Changes to a minibinder against aspartate 1-decarboxylase

A tryptophan, its broad aromatic ring projecting from a strand, marked the site on our target, aspartate 1-decarboxylase from Rhizobiaceae. Facing it was a minibinder of 78 residues. Every structure and outcome here came from prediction, not from experiment.

Target sequence: MGCCGMLHRTNIGGIANIPTGEGQAVEKYVGAKLHGLRVTDAKLNYHGSITIDADFCREVGLKPLEYVEIWNKMSGARISTYVLYGDPGSRCCILNGAAARTCQQGDEIIIASSVFCEVDDIIKLKPRVLVFGEKNEIIDRITYEVFRRADNSLDMAVSSELSDNSYGFPASISG

Starting binder: SRRIDFSGYSDEEMAELMDEMFAEFGARAAERRAAGENAPGGLTQDEWVALDPFQAVLAVRSPELAEEFDERLARLIQ

This is the structural model for those sequences.
Amino acid sequence: MGCCGMLHRTNIGGIANIPTGEGQAVEKYVGAKLHGLRVTDAKLNYHGSITIDADFCREVGLKPLEYVEIWNKMSGARISTYVLYGDPGSRCCILNGAAARTCQQGDEIIIASSVFCEVDDIIKLKPRVLVFGEKNEIIDRITYEVFRRADNSLDMAVSSELSDNSYGFPASISG
Amino acid sequence: SRRIDFSGYSDEEMAELMDEMFAEFGARAAERRAAGENAPGGLTQDEWVALDPFQAVLAVRSPELAEEFDERLARLIQ
Repeated sequence: MGCCGMLHRTNIGGIANIPTGEGQAVEKYVGAKLHGLRVTDAKLNYHGSITIDADFCREVGLKPLEYVEIWNKMSGARISTYVLYGDPGSRCCILNGAAARTCQQGDEIIIASSVFCEVDDIIKLKPRVLVFGEKNEIIDRITYEVFRRADNSLDMAVSSELSDNSYGFPASISG
Repeated sequence: SRRIDFSGYSDEEMAELMDEMFAEFGARAAERRAAGENAPGGLTQDEWVALDPFQAVLAVRSPELAEEFDERLARLIQ
């Protein structure tokens, strides 16, 4: 899931344009992302939701009851549900109810929220992304920054907390 | 920290980088699958994460390139 919802057809919850009725579209963009979190439990006997360590949620700005899209890297399944805060520091990621039918404990998932705004406002979003290791530890923090070039076209830079991580980019990109 | 900035690349050059990325990641994924490794979509975590910012830059610059990227990724991870 990228930072511009109007331009991502493979976003984990899809891409939608929402007309405002004024000729300017309010469009769907990425808000926050949790990349590579491992499901710690799956509980069929609860109402549908995803419970996530509150420290993770607060760091990227995910709020309780906020809807997120989930892409299961293992199965390819894509679902939508809402966030509940789990115990801070627990590193939990628990799928509840019907959401638990599409994910098993140990599955790696991508979780993304959406922000709805006009295209001119995307330069203010600065989405935050947490990247997780195999024990649900944070291994990187990424920020997207949309900006305008001198000819007024849009471009984007990516900032990573890790100064030496290439992320597997081809050598021509990694610099 | 590190800043990754593609501002020096034209959209055509970004398409060439996309081709290079998918050739390299696709070859790695195919090799891992042949070896029986259990990596999601044949990709490592670092590779999965690398795809995200690249796709996001394409999405900002060129909806057409972003669509092509998404289609190729879907084929790669199948």

The binder's first strand paired with the target's Val158 and Ser160. Its second helix lay across the site, setting Trp48 against that tryptophan, Trp71, and Asp52 against the target's Lys33.

Trial 1 changed glutamine 45 to arginine in the second helix, and the design was predicted to bind better. The glutamine had hydrogen-bonded to the target's Lys73 and the backbone of His35 and Phe132. Arginine bonded to the backbone of Gly36 and Phe132 and added salt bridges to Glu108 and Glu134, which probably outweighed repulsion from nearby Arg38 and Lys73. The change was kept.

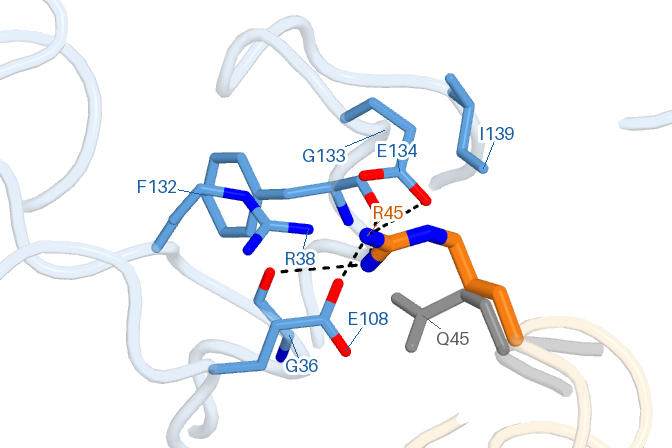
Glutamine 45 (gray) to arginine (orange), with target residues in blue, including Glu108, Phe132 and Glu134. These views use one predicted model apiece and draw its polar contacts as dashes; the text goes by what most predictions agree on, which may be fewer bonds.

Trial 2, alanine 50 to leucine in the same helix, left predicted binding about the same. Leucine reached the target's Phe169 as well as Tyr167, but the binder's Met21 lost Phe169, perhaps an even trade. Alanine stayed.

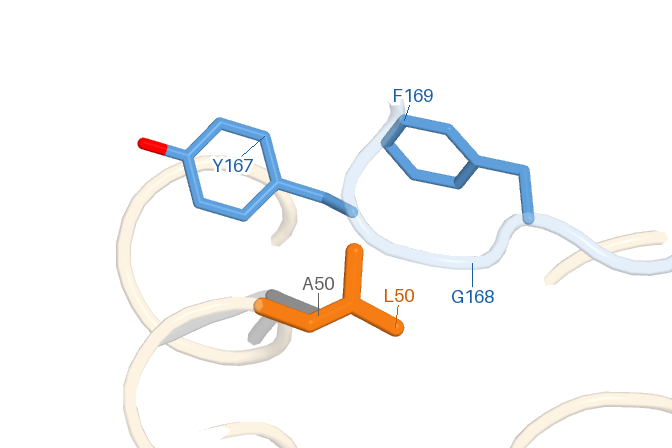
Alanine 50 to leucine, beside target Tyr167 and Phe169.

Trial 3 changed arginine 28 to lysine in the first helix and arginine 61 to glutamine in the second, and was predicted to impair binding severely. Arg28 had only grazed the target, whereas Arg61 had formed a salt bridge with its Asp155. Losing that bridge may have mattered, but the rejected variant could not be placed reliably enough to tell.

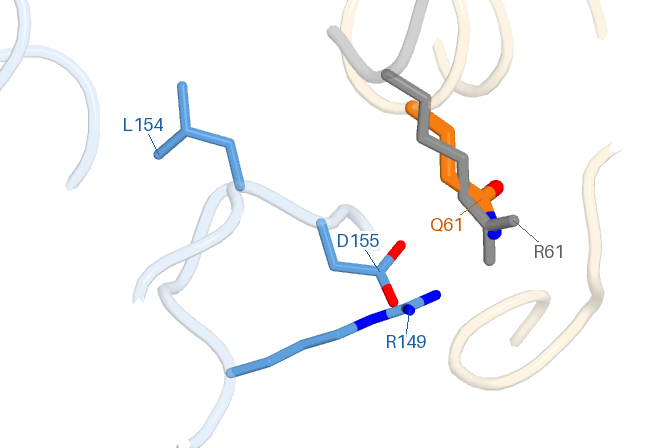
Arginine 61 to glutamine, near target Arg149 and Asp155.

Trial 4 changed aspartate 52 to valine and arginine 61 to phenylalanine, with a strongly negative predicted effect. The salt bridges to the target's Lys33 and Asp155 both vanished. Valine rested against His35 and Ile142, while phenylalanine found no stable partner. Either lost charge could have been responsible, and both changes were discarded.

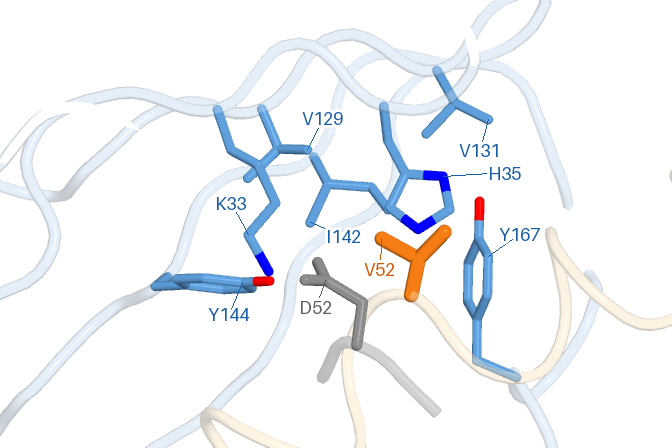
Aspartate 52 to valine, near target Lys33, His35 and Tyr144.

Trial 5, aspartate 70 to threonine in the third helix, made little difference to predicted affinity. Contact merely moved from the target's Cys3 to Gly2, and aspartate remained.

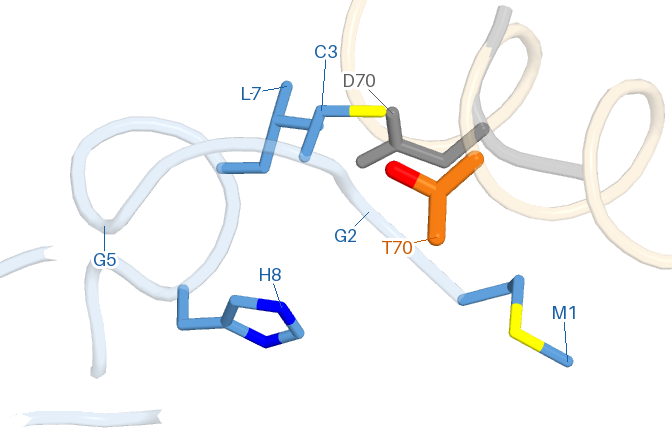
Aspartate 70 to threonine, beside target Gly2 and Cys3.

In trial 6, aspartate 52 to tryptophan and alanine 56 to leucine, both in the second helix, were expected to reduce affinity sharply. Leucine retained alanine's target partners, Tyr144 and Met156. Tryptophan reached Trp71 and Ile110 but gave up the Lys33 salt bridge and Tyr144 hydrogen bond, suggesting that bulk could not replace those polar contacts. Neither was kept.

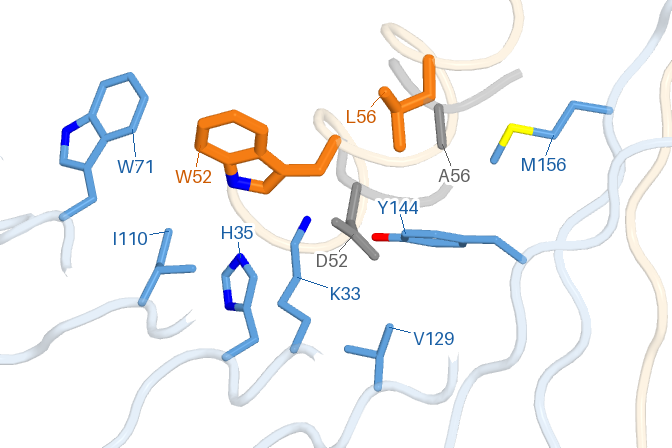
Aspartate 52 to tryptophan and alanine 56 to leucine, among target Lys33, Trp71 and Met156.

Trial 7 changed aspartate 5 to serine in a loop and glutamine 55 to glutamate in the second helix, and the predicted effect was positive. Neither position engaged the target much before or after. The binder's Glu24 gained contact with the target's Pro170, but the contacts offered no clear explanation. Both changes went forward.

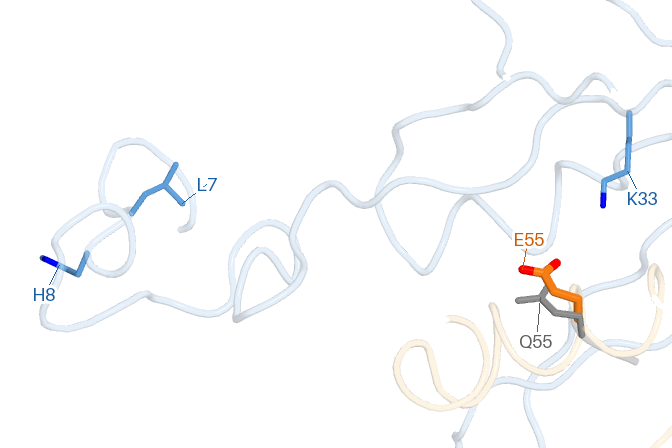
Glutamine 55 to glutamate, near target Leu7, His8 and Lys33.

Trial 8, alanine 74 to glutamate in the third helix, was predicted to bind about as well as the best design so far. A new salt bridge to the target's Arg78 brought no evident benefit, so alanine stayed.

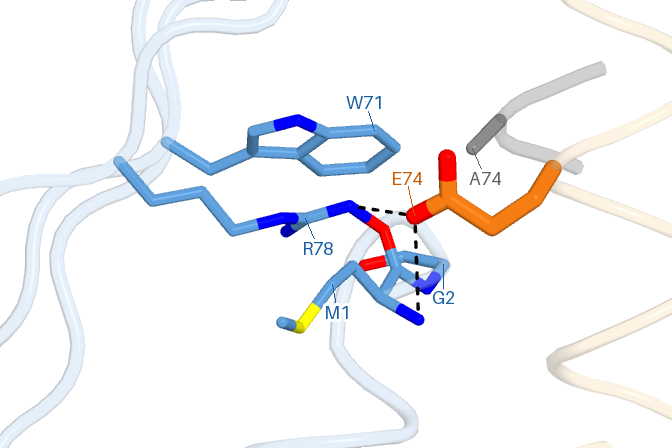
Alanine 74 to glutamate, near target Trp71 and Arg78.

Trial 9 combined glycine 41 to lysine, in a loop, with aspartate 46 to arginine, in the second helix, and was predicted to bind far worse. The binder shifted, and position 46 lost the target's Tyr167. The new lysine brushed the target's Lys73, where like charges may have repelled. The pair was dropped.

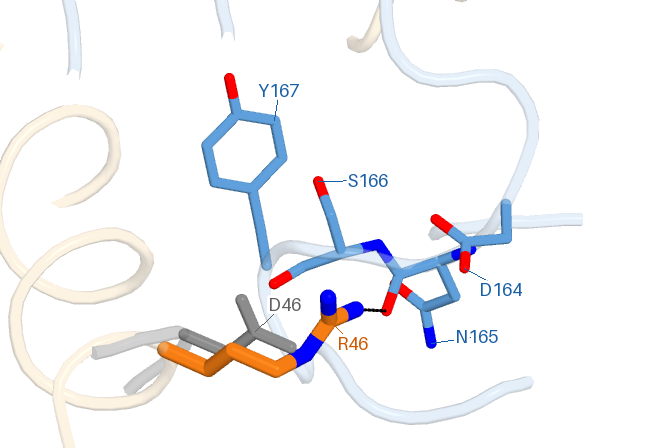
Aspartate 46 to arginine, near target Ser166 and Tyr167.

Trial 10 paired proline 40 to valine, in that loop, with aspartate 52 to glycine, and was predicted to impair binding. Valine preserved contact with the target's Lys73 and Met74. Glycine, lacking a side chain, surrendered the bonds to Lys33 and Tyr144, which seemed the likelier cause. Neither went forward.

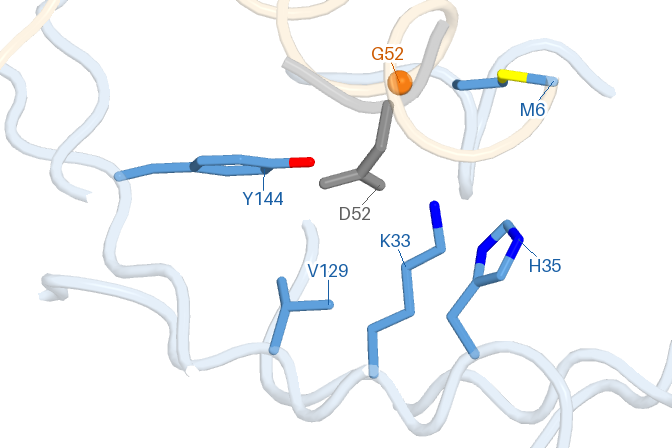
Aspartate 52 to glycine, near target Lys33 and Tyr144.

Trial 11 changed proline 40 to alanine, arginine 45 to glutamine and, in the third helix, leucine 73 to phenylalanine. Predicted affinity hardly moved. Alanine lost the target's Met74, glutamine exchanged the Glu108 salt bridge for a hydrogen bond to Lys73, and phenylalanine met Met6 instead of Trp71. The other changes may have offset the reversal of trial 1, but none was adopted.

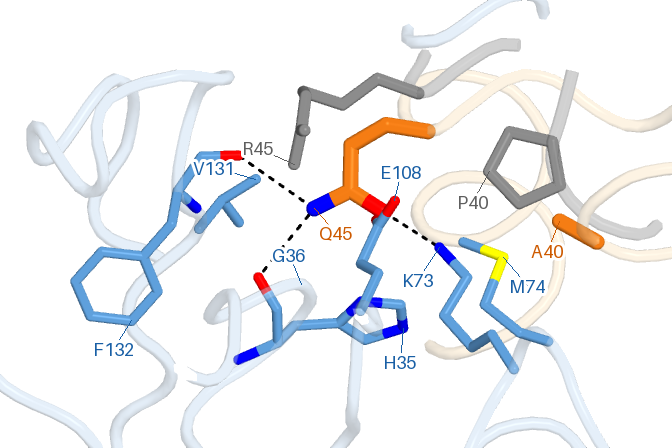
Arginine 45 to glutamine and proline 40 to alanine, near target Lys73, Met74 and Glu108.

Trial 12 changed glutamate 24 to arginine in the first helix, glycine 41 to glutamate and arginine 45 to lysine. Together they were expected to reduce affinity greatly. Lysine preserved the salt bridge to the target's Glu108, but the new glutamate sat near that same acid, and position 24 lost Pro170. Repulsion and lost packing were plausible causes, and all three changes were rejected.

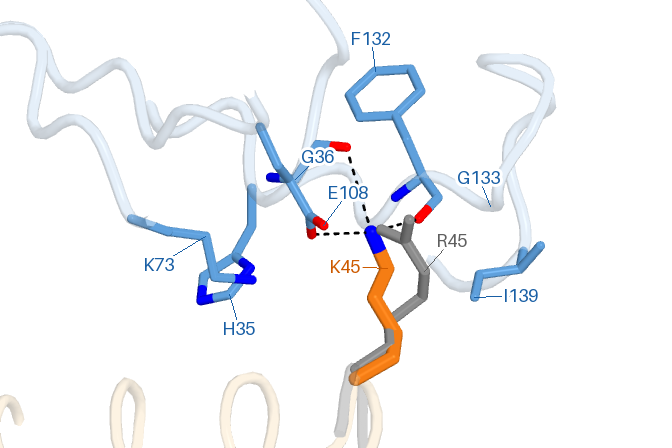
Arginine 45 to lysine, near target Gly36, Glu108 and Phe132.

For trial 13, valine 49 to isoleucine and alanine 50 to arginine, the predicted effect was neutral. Isoleucine held the target's Val131 and Tyr167 but lost His35, while arginine traded aromatic neighbours for a hydrogen bond to the Gly168 backbone. The binder shifted, loosening first-helix contacts, and the best design so far stood.

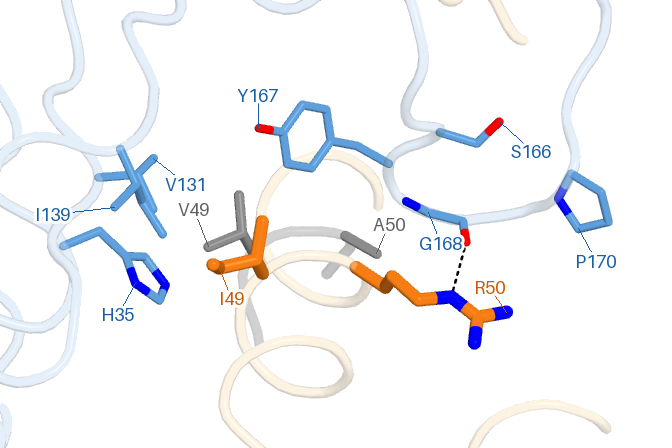
Valine 49 to isoleucine and alanine 50 to arginine, near target Val131, Tyr167 and Gly168.

Trial 14 combined glutamate 20 to glutamine in the first helix, aspartate 46 to arginine and leucine 73 to phenylalanine, and was predicted to improve binding. Phenylalanine touched the target's Cys4 as well as Trp71, arginine this time retained Tyr167, and glutamine lost a hydrogen bond to Ser172. The ring's broader packing may have helped, though no change was tested alone. All three were kept.

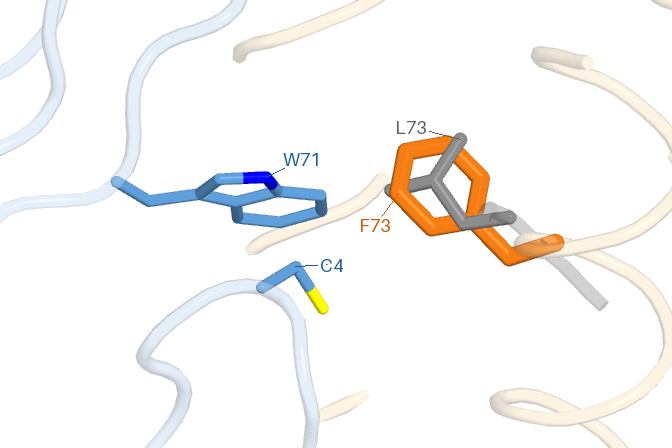
Leucine 73 to phenylalanine, beside target Cys4 and Trp71.

In trial 15, arginine 46 to asparagine and proline 53 to serine were expected to enhance affinity. Asparagine stayed against the target's Tyr167 and added a hydrogen bond to the Ser166 backbone. Serine kept Val158 and exchanged Tyr144 for Phe169. The new bond, or relief from a rigid proline in the second helix, might have explained the gain. Both were carried forward.

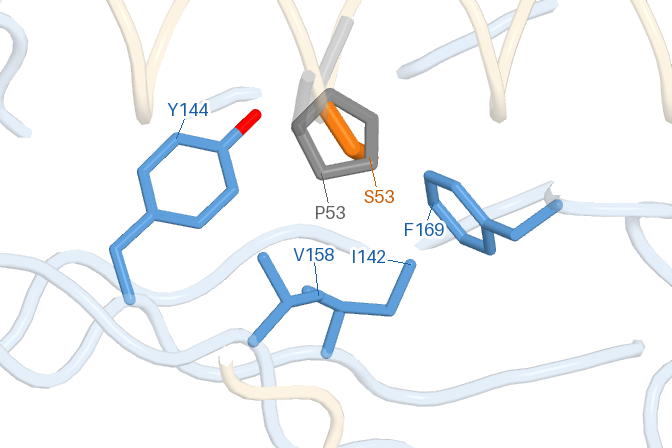
Proline 53 to serine, among target Tyr144, Val158 and Phe169.

Trial 16, alanine 59 to aspartate in the second helix, left predicted binding essentially unchanged. Either side chain only skimmed the target's Arg9, with no salt bridge forming, and alanine remained.

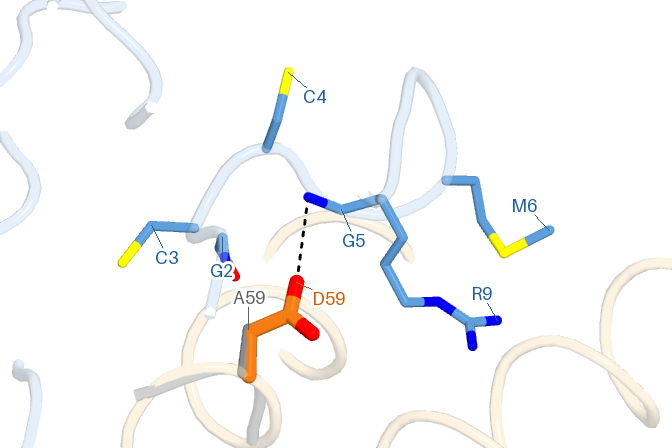
Alanine 59 to aspartate, near target Met6 and Arg9.

The best design overall came from trial 15 and was predicted to bind far better than the start. Its new residues were Ser5, Gln20, Arg45, Asn46, Ser53, Glu55 and Phe73.

Final binder: SRRISFSGYSDEEMAELMDQMFAEFGARAAERRAAGENAPGGLTRNEWVALDSFEAVLAVRSPELAEEFDERFARLIQ

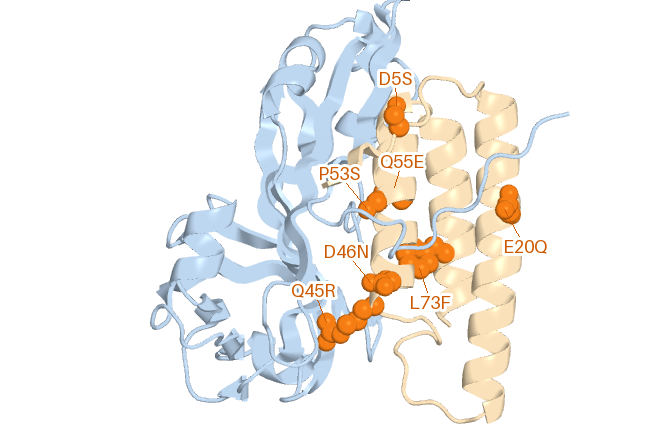
The final complex, with the target pale blue, the binder pale orange and the changed side chains as orange spheres.

So what did this target want? The predictions favored a paired first strand and a second helix with a nonpolar face: Trp48 against the target's Trp71, Val49 and Ala50 against Tyr167, and Ala56 and Val60 against Met156. Around that face they favored complementary charges, with Asp52 meeting the target's Lys33, Arg61 its Asp155, and Arg45 its Glu108 and Glu134. A small hydrogen-bonding side chain at binder position 46, serine at 53 and an aromatic ring at 73 accompanied further predicted gains.

The predictions argued against replacing the binder's Asp52 or Arg61, or putting a charge of either sign at Gly41. Every such variant was expected to bind worse, although each also carried other changes.